Q: This site mixes exposed methionines and aromatic rings with charged side chains and a loop-rich tail. How does an antibody cover the greasy parts while satisfying the polar groups beside them? The target is a helix-turn-helix domain-containing protein from Amycolatopsis, and the binder is an antibody Fv.

Target: MTGSPWMTLQETAAYLRMHVRTIQKKALEYDRSNGKSGLKNMQPSGPDGKRLVHIDDANRWMDKQPPSRGIRRFSVAS

Starting design: VH: QVQLVQSGAEVKKPGASVKVSCRASGYTFKRNVFSWVRQAPGQGLEWMGWINLGFDDTDYSQKLQGRVTMTTDTSTNTVYMELRTLQSDDTAVYYCARSSGMYLEDRKKNDKIVWGQGTTVTVSS VL: DVVMTQSPLSLPVTLGQPASISCRSSQSLLVTIIGSFLNWFQQGPGQSPRRLIYKVPWLFSGVPDRFSGSGSGTDFTLKISRVEAEDVGVYYCMQDLFFPTTFGGGTKVEIK

The two are predicted to dock like this:
């Protein structure tokens, strides 16, 4: 509890090593799916405000993603 | 132990293309992000772009946009960087590096960040 | 693009003496819950770069503790408490908060 656990989408992208555009798509997916999929986020200033991601939600989301095994991806058996 | 082994040196003429390979060995079962960095003779490091295997993300420096493509072959655990329309100022050593974001560094602690040995590409007439 | 400015560009040092390298970012690299997205690399002659420090001030595994990083936000320092012969080479700072990732211009450390 050393600082705010909330990150902007850009900070989330840097933290997870993803393009900010991909993070943005996953945040929108969360809204459109009513929380069934995508990256959990909030807009504390309303629908036109910046999206924020809690670091615990970023961690949980990334931990749920399939391993790097897939079509045309670098992968190893696990 | 993850190791990155790159393809051998290349000599090219202006206007040609080069495709450098970077083969990873060792076991990893999490997300992998590979960056390409080049270094012209006597110059500093220049980031070229990255490929995030988990999300099919690629992103290239604006300077190289349109000339560079990064791809993978999962059957051989190899990442490729292709640079097209070569000019003499593309002469450099090209490095691949497995990078980890803060997420991996904060949570895994022993996720190793490694660089390939470099591939010298010389563009001359 | 975020500009990373290093000083000095050349740093002649005496074995056993301290050395200090400065890196300044044109934008703050701090994310309060995480830290500053600032890295230090060393490149020995004819070698691939190796990472010394990530998310300043954290030393990467296997890096001797004579290396230390400090700073936050925009101003950062790499220190070597007692320079050894193997420390020669070019040192680069790098930010990985903003796209695109950018390196400093380098600081050449050499024994005088």
């Amino acid at each position: 509890m050393t600082g705010s656990p909330w990150m902007t989408l850009q900070e989330t992208a840097a933290y997870l090593r993803m393009h900010v555009r991909t993070i943005q798509k996953k945040a929108l997916e969360y809204d459109r799916s009513n929380g069934k999929s995508g990256l959990k986020n909030m807009q504390p200033s309303g629908p036109d405000g910046k999206r924020l991601v809690h670091i615990d939600d970023a961690n949980r989301w990334m931990d749920k993603q399939p391993p790097s095994r897939g079509i045309r991806r670098f992968s190893v058996a696990s | 132990q993850v190791q990155l082994v790159q393809s051998g040196a290349e000599v090219k003429k202006p206007g040609a293309s080069v495709k450098v390979s970077c083969r990873a060995s060792g076991y990893t079962f999490k997300r992998n992000v590979f960056s390409w960095v080049r270094q012209a003779p006597g110059q500093g490091l220049e980031w070229m772009g990255w490929i995030n295997l988990g999300f099919d993300d690629t992103d290239y420096s604006q300077k190289l946009q349109g000339r560079v493509t990064m791809t993978t072959d999962t059957s051989t655990n190899t990442v490729y960087m292709e640079l097209r329309t070569l000019q003499s100022d593309d002469t450099a050593v090209y490095y691949c590096a497995r990078s980890s974001g803060m997420y991996l560094e904060d949570r895994k602690k022993n996720d190793k960040i490694v660089w390939g040995q470099g591939t010298t590409v010389t563009v001359s007439s | 693009d975020v500009v990373m400015t290093q000083s000095p560009l050349s740093l002649p040092v005496t074995l056993g003496q301290p050395a200090s390298i400065s890196c300044r970012s044109s934008q703050s690299l701090l994310v309060t819950i995480i830290g500053s997205f600032l890295n230090w690399f060393q490149q020995g002659p004819g070698q691939s770069p190796r990472r010394l420090i990530y998310k300043v001030p954290w030393l990467f595994s296997g890096v001797p503790d004579r290396f230390s990083g400090s700073g936050s936000g925009t101003d950062f320092t790499l220190k070597i408490s007692r320079v050894e012969a193997e420390d020669v080479g070019v040192y680069y700072c790098m930010q990985d908060l903003f796209f695109p990732t950018t390196f400093g211009g380098g600081t050449k450390v050499e024994i005088k």

A: Substitutions offer clues, though every structure and effect on binding here is computed rather than measured. Numbering runs sequentially along each chain. Residues marked heavy or light are the antibody's, and all others are the target's.

Q: What would you expect from heavy phenylalanine 55 to methionine with light leucine 97 to phenylalanine?

A: Weaker predicted binding. Heavy Phe55 lies against target Met18, Trp61, Met62 and Gln65, while methionine reaches only Met18. Light Phe97 trades a backbone hydrogen bond to Gln10 for contact with Gln10, Glu11 and Ala14, and light Phe98 leaves Gln10. Either substitution could be responsible.

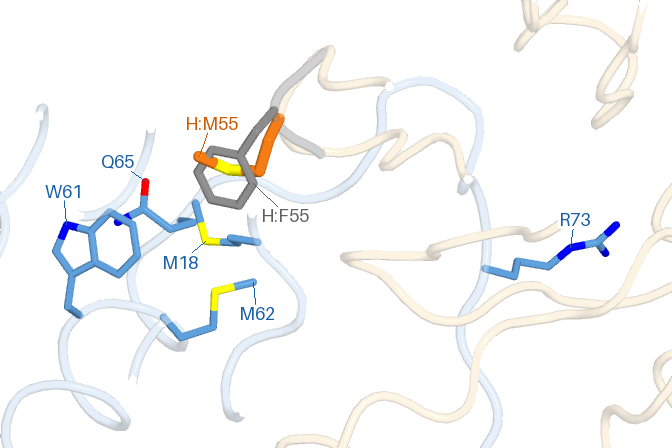
Heavy phenylalanine 55 to methionine, with the old side chain gray, the new one orange, and target residues including Met18, Trp61 and Met62 blue. Here and below, any dashes link polar atoms that lie close in one sampled model; the discussion ignores those that don't recur across predictions.

Q: How does heavy phenylalanine 55 to arginine with heavy tyrosine 103 to phenylalanine rank against the start?

A: The start is predicted to bind far more strongly. The variant cannot be placed reliably, so its contacts are unknown. A charge may be unwelcome among Met18, Trp61 and Met62, and phenylalanine lacks the hydroxyl available to bond with Asp63.

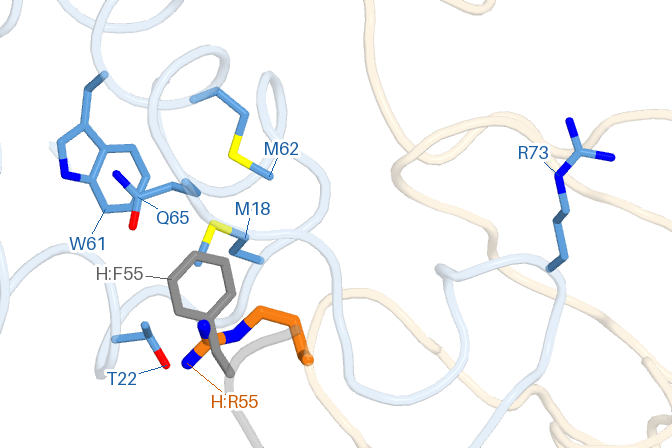
Heavy phenylalanine 55 to arginine, near target Met18, Trp61 and Met62.

Q: Which way does binding move with heavy serine 100 to valine and heavy glycine 101 to proline?

A: Upward, in the prediction. Heavy Val100 only grazes Arg17, as serine does, but heavy Pro101 rests against Leu16 and Arg17, where glycine offers little. Heavy Arg31 gains a hydrogen bond to the Met62 backbone, while heavy Tyr103 leaves Asn59. The pair may fill space and stiffen the loop. Both carry forward into the working design.

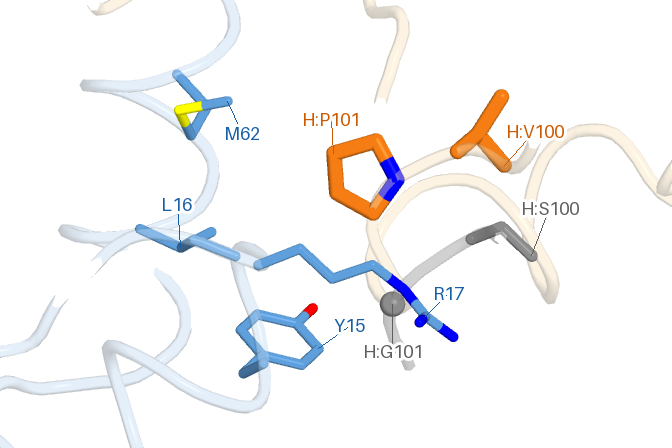
Heavy serine 100 to valine and glycine 101 to proline, beside target Leu16 and Arg17.

Q: What should heavy arginine 31 to lysine with heavy methionine 102 to tyrosine do to binding?

A: Probably nothing, as modelled. Lysine stays against Met62 and Gln65 but loses arginine's hydrogen bonds to the target backbone, and nearby contacts with Ser68 and Ile71 disappear without evident cost. Heavy Tyr102 still touches Tyr15 and keeps their backbone-to-backbone bond, which needs no particular side chain.

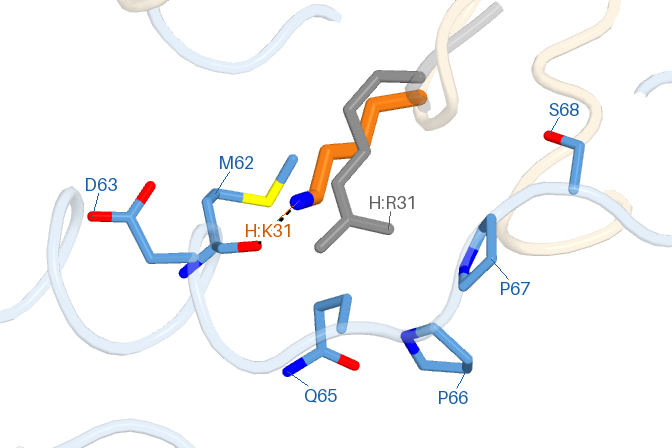
Heavy arginine 31 to lysine, near target Met62, Gln65 and Pro66.

Q: Which binds more strongly, the working design or heavy valine 33 to alanine with heavy leucine 53 to isoleucine?

A: The working design, by prediction. Alanine hardly reaches Arg17, which valine contacts, and isoleucine loses leucine's hold on Ile71. The antibody shifts, gaining a hydrogen bond to Arg21 but losing those from heavy Lys30 to Ser68. The original pair may help seat it.

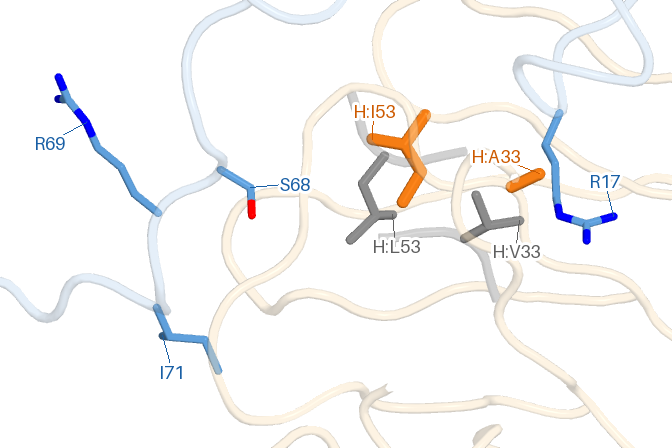
Heavy valine 33 to alanine and leucine 53 to isoleucine, with target Arg17, Ser68 and Ile71.

Q: Where does binding go with heavy phenylalanine 55 to isoleucine and heavy arginine 107 to aspartate?

A: Downward, as computed. Isoleucine keeps only Met18 among the ring's partners. Heavy Arg107's salt bridge to Asp63 disappears, and aspartate carries the same charge as that former partner. Both losses plausibly matter.

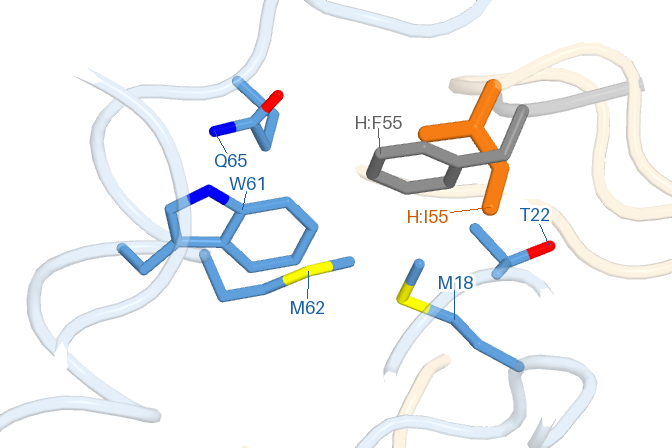
Heavy phenylalanine 55 to isoleucine, near target Met18, Trp61 and Met62.

Q: What effect, if any, do you expect from heavy tyrosine 27 to histidine with heavy lysine 108 to arginine?

A: Probably none on predicted binding. Heavy Tyr27 only brushes Phe74 and Val76, and histidine finds no lasting partner. Neither lysine nor arginine at heavy 108 engages the target consistently, so little seems at stake.

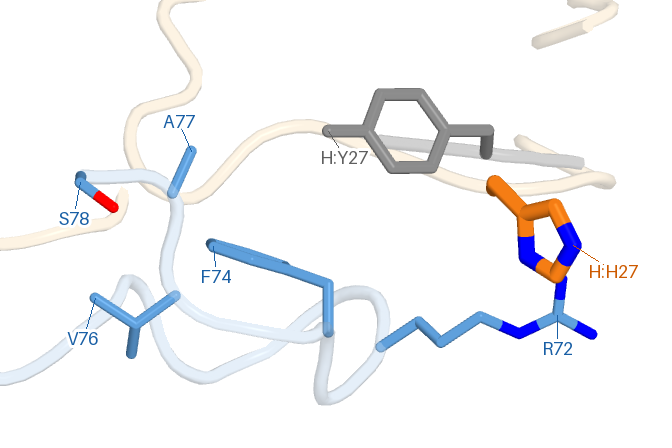
Heavy tyrosine 27 to histidine, near target Phe74 and Val76.

Q: How does heavy tryptophan 50 to aspartate with light isoleucine 33 to tryptophan compare with the working design?

A: The working design is predicted to be stronger. Heavy Trp50 spreads its broad ring over Arg17 and Met18, whereas aspartate holds neither, despite a charge complementary to arginine. Light Trp33 keeps Pro5 and Ile55 and adds Met1 and Ser4, but that wider reach does not rescue the pair.

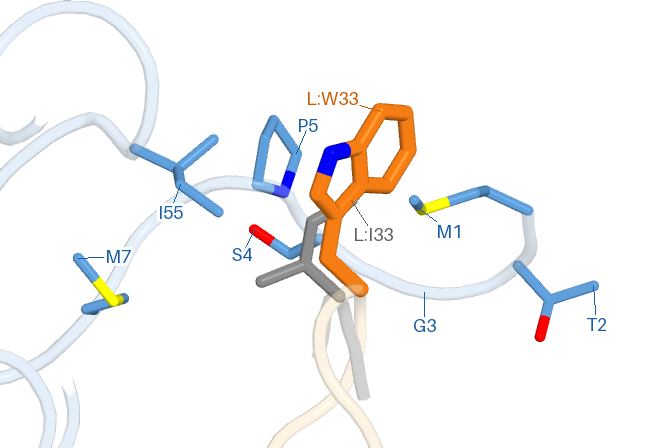
Light isoleucine 33 to tryptophan, near target Met1, Ser4, Pro5 and Ile55.

Q: Which direction does binding take with heavy phenylalanine 55 to methionine and heavy methionine 102 to tyrosine?

A: It stays flat in the prediction. Heavy Met55 keeps Met18 and Trp61 while giving up Met62 and Gln65, and heavy Tyr102 preserves the interactions with Tyr15. A flexible hydrophobic side chain can apparently stand in for the heavy 55 ring in this setting.

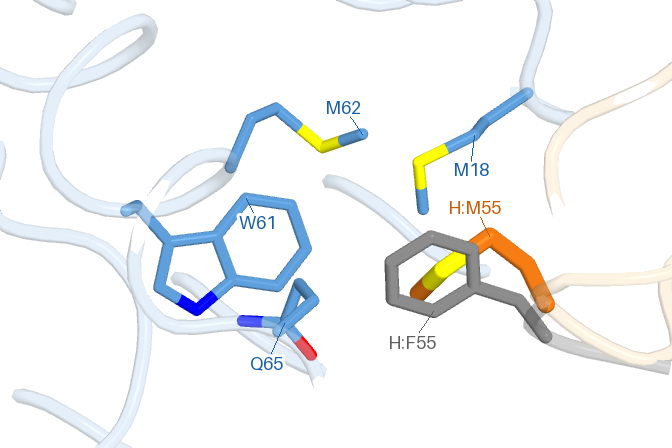
Heavy phenylalanine 55 to methionine, beside target Met18, Trp61, Met62 and Gln65.

Q: What would heavy leucine 53 to valine with heavy proline 101 to methionine do?

A: They are expected to weaken binding. Valine touches Gly70 instead of Ile71. Methionine retains Leu16 and Arg17 and adds Met62, yet heavy Lys30 and heavy Asn32 lose their hydrogen bonds to Ser68. Leucine's reach or proline's rigidity may matter more than the added contact.

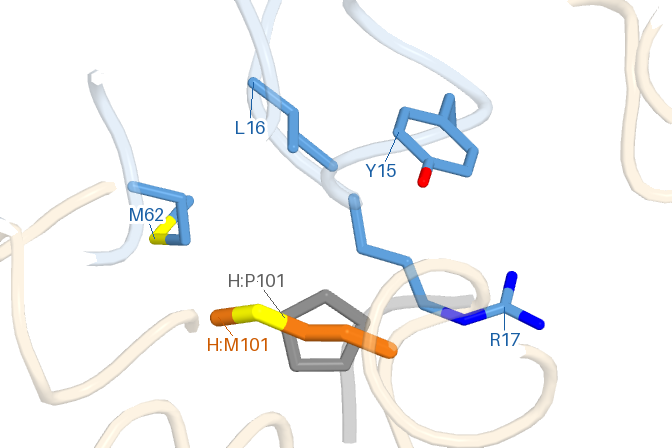
Heavy proline 101 to methionine, near target Leu16, Arg17 and Met62.

Q: Rank heavy phenylalanine 55 to leucine with light phenylalanine 37 to valine against the working design. Which is stronger?

A: Neither, as their predictions look equivalent. Leucine keeps Met18 and Met62, perhaps enough hydrophobic cover without Trp61 and Gln65. Light Val37 loses the ring's contacts with Ala14 and Tyr15, and some contacts with the target's tail go too. Why these losses are tolerated is unclear.

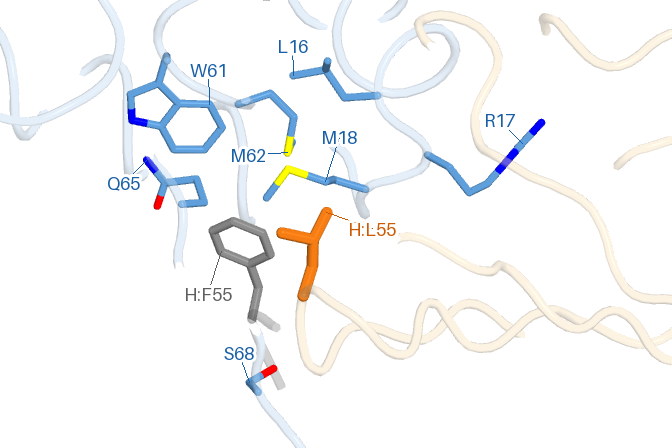
Heavy phenylalanine 55 to leucine, near target Met18, Trp61 and Met62.

Q: Which way do heavy tyrosine 103 to histidine and light phenylalanine 37 to tyrosine move binding?

A: Downward, as modelled. Histidine stays against Tyr15, Leu16 and Met62, adding Asn59 and a hydrogen bond to Asp63, but loses the backbone bond to Tyr15. Light Tyr37 keeps Ala14 and leaves Tyr15. Both substitutions add polarity around Tyr15, which may suit that surface poorly.

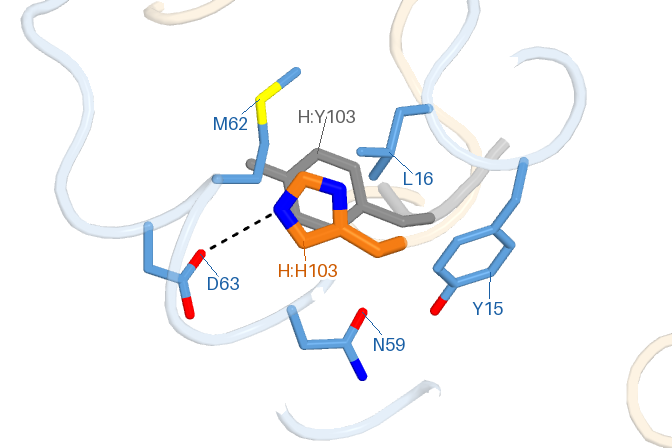
Heavy tyrosine 103 to histidine, near target Tyr15, Met62 and Asp63.

Q: What do you expect of light valine 31 to histidine with light isoleucine 33 to valine?

A: Stronger predicted binding. Light Val31 simply touches Glu11, while histidine also bonds to its backbone and reaches Met7. Light Val33 adds Met7 to Pro5 and Ile55, and light Thr32 gains hydrogen bonds to Glu11. The loop appears to fit more closely, although some heavy-chain contacts lapse. Both substitutions join the working design.

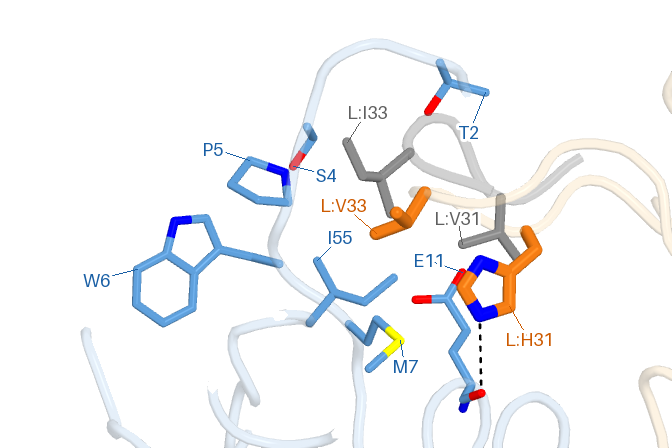
Light valine 31 to histidine and isoleucine 33 to valine, with target Pro5, Met7, Glu11 and Ile55.

Q: How does light threonine 32 to alanine with light glycine 35 to valine rank against that design?

A: The working design is predicted to bind far more strongly, and the variant has no dependable placement. Alanine removes the hydroxyl that bonds to Glu11. Light Gly35 has no regular target partner, but valine there might crowd or distort the loop. The two effects cannot be separated.

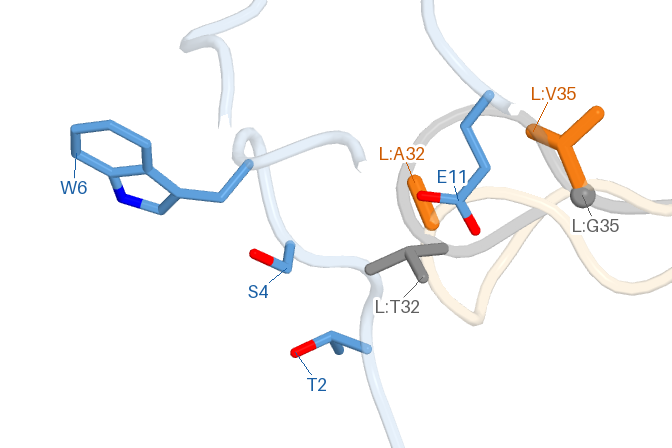
Light threonine 32 to alanine and glycine 35 to valine, near target Trp6 and Glu11.

Q: Where does binding move with light valine 33 to isoleucine and light phenylalanine 98 to valine?

A: Downward, by prediction. Isoleucine keeps Pro5, Met7 and Ile55 and adds Ser4, while light Val98 scarcely reaches Gln10, where the ring rests. Extra bulk at the first position or lost cover at the second could explain it.

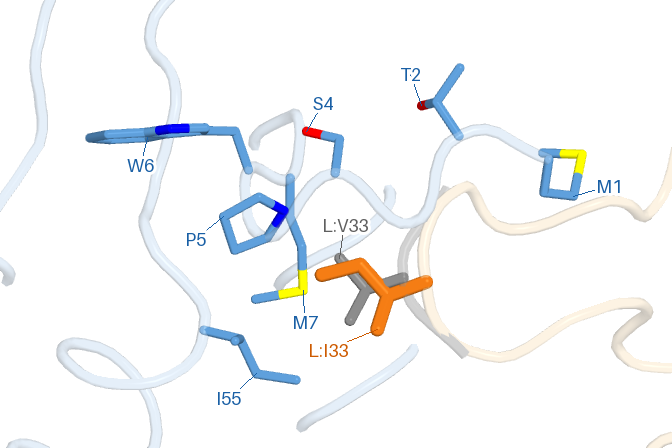
Light valine 33 to isoleucine, near target Ser4, Pro5, Met7 and Ile55.

Q: What should heavy tyrosine 103 to methionine with heavy aspartate 106 to leucine do?

A: They are predicted to strengthen binding. Methionine keeps Tyr15, Asn59 and Met62 but gives up Leu16 and the hydrogen bond to Asp63. Leucine skims Tyr15, whereas aspartate has no stable contact, and heavy Asp59 loses its bond to His19. These contacts do not explain the gain, though a less polar loop might be easier to bury. Both substitutions carry forward.

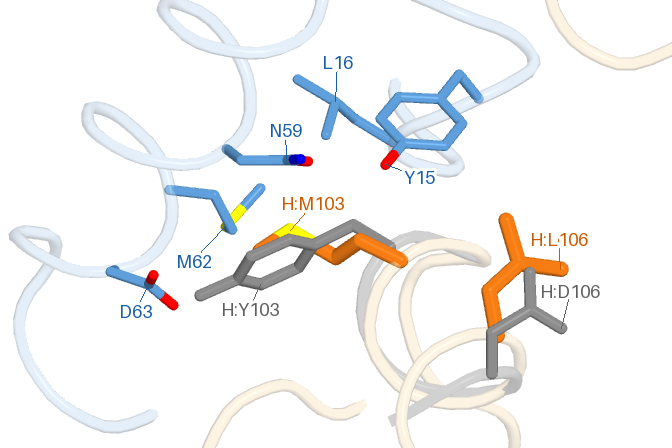
Heavy tyrosine 103 to methionine and aspartate 106 to leucine, near target Tyr15, Asn59 and Met62.

Q: Which is stronger, the working design or light threonine 32 to serine with light phenylalanine 98 to valine?

A: Neither, as computed. Serine retains a hydroxyl and threonine's hydrogen bonds to Glu11. Light Val98 again loses most of the contact with Gln10. Its tolerance here suggests that light Ile33 contributes to the earlier decline, although neither substitution appears alone.

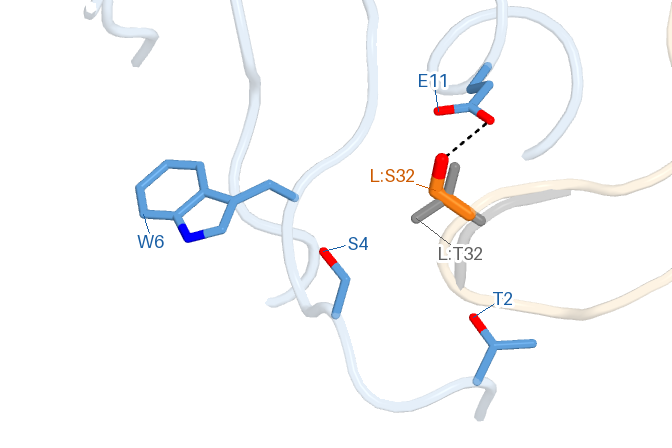
Light threonine 32 to serine, near target Trp6 and Glu11.

Q: Which design is best overall?

A: The one combining heavy Val100, Pro101, Met103 and Leu106 with light His31 and Val33. Its predicted binding is far better than the start's, with moderate confidence in the modelled interface.

Final design: VH: QVQLVQSGAEVKKPGASVKVSCRASGYTFKRNVFSWVRQAPGQGLEWMGWINLGFDDTDYSQKLQGRVTMTTDTSTNTVYMELRTLQSDDTAVYYCARSVPMMLELRKKNDKIVWGQGTTVTVSS VL: DVVMTQSPLSLPVTLGQPASISCRSSQSLLHTVIGSFLNWFQQGPGQSPRRLIYKVPWLFSGVPDRFSGSGSGTDFTLKISRVEAEDVGVYYCMQDLFFPTTFGGGTKVEIK

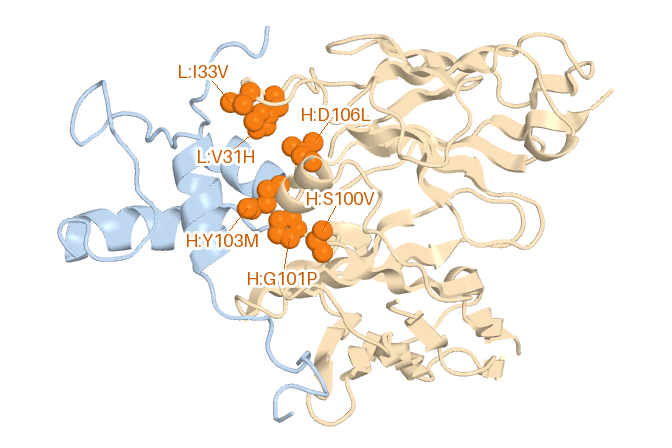
The final complex, with the target pale blue, the binder pale orange, and side chains that differ from the start as orange spheres.

Q: What does this target want from a binder?

A: The predictions favor hydrophobic cover from Tyr15 to Met18 and around Met62, edged with polar partners, though paired substitutions leave individual preferences as inferences. On the heavy chain, that means a broad ring at 50, leucine at 53, and phenylalanine at 55, where leucine or methionine can sometimes serve. They also favor heavy Val100 with heavy Pro101, heavy Met103 with heavy Leu106, a backbone bond from heavy 102 to Tyr15, and heavy Arg107 opposite Asp63.

On the light chain, they favor histidine at 31 and a small hydroxyl side chain at 32 facing Glu11, compact valine at 33 against Pro5, Met7 and Ile55, and glycine retained at 35. They argue against charge at heavy 55, aspartate at heavy 50 or 107, added polarity around Tyr15, and extra bulk at light 33 or 35.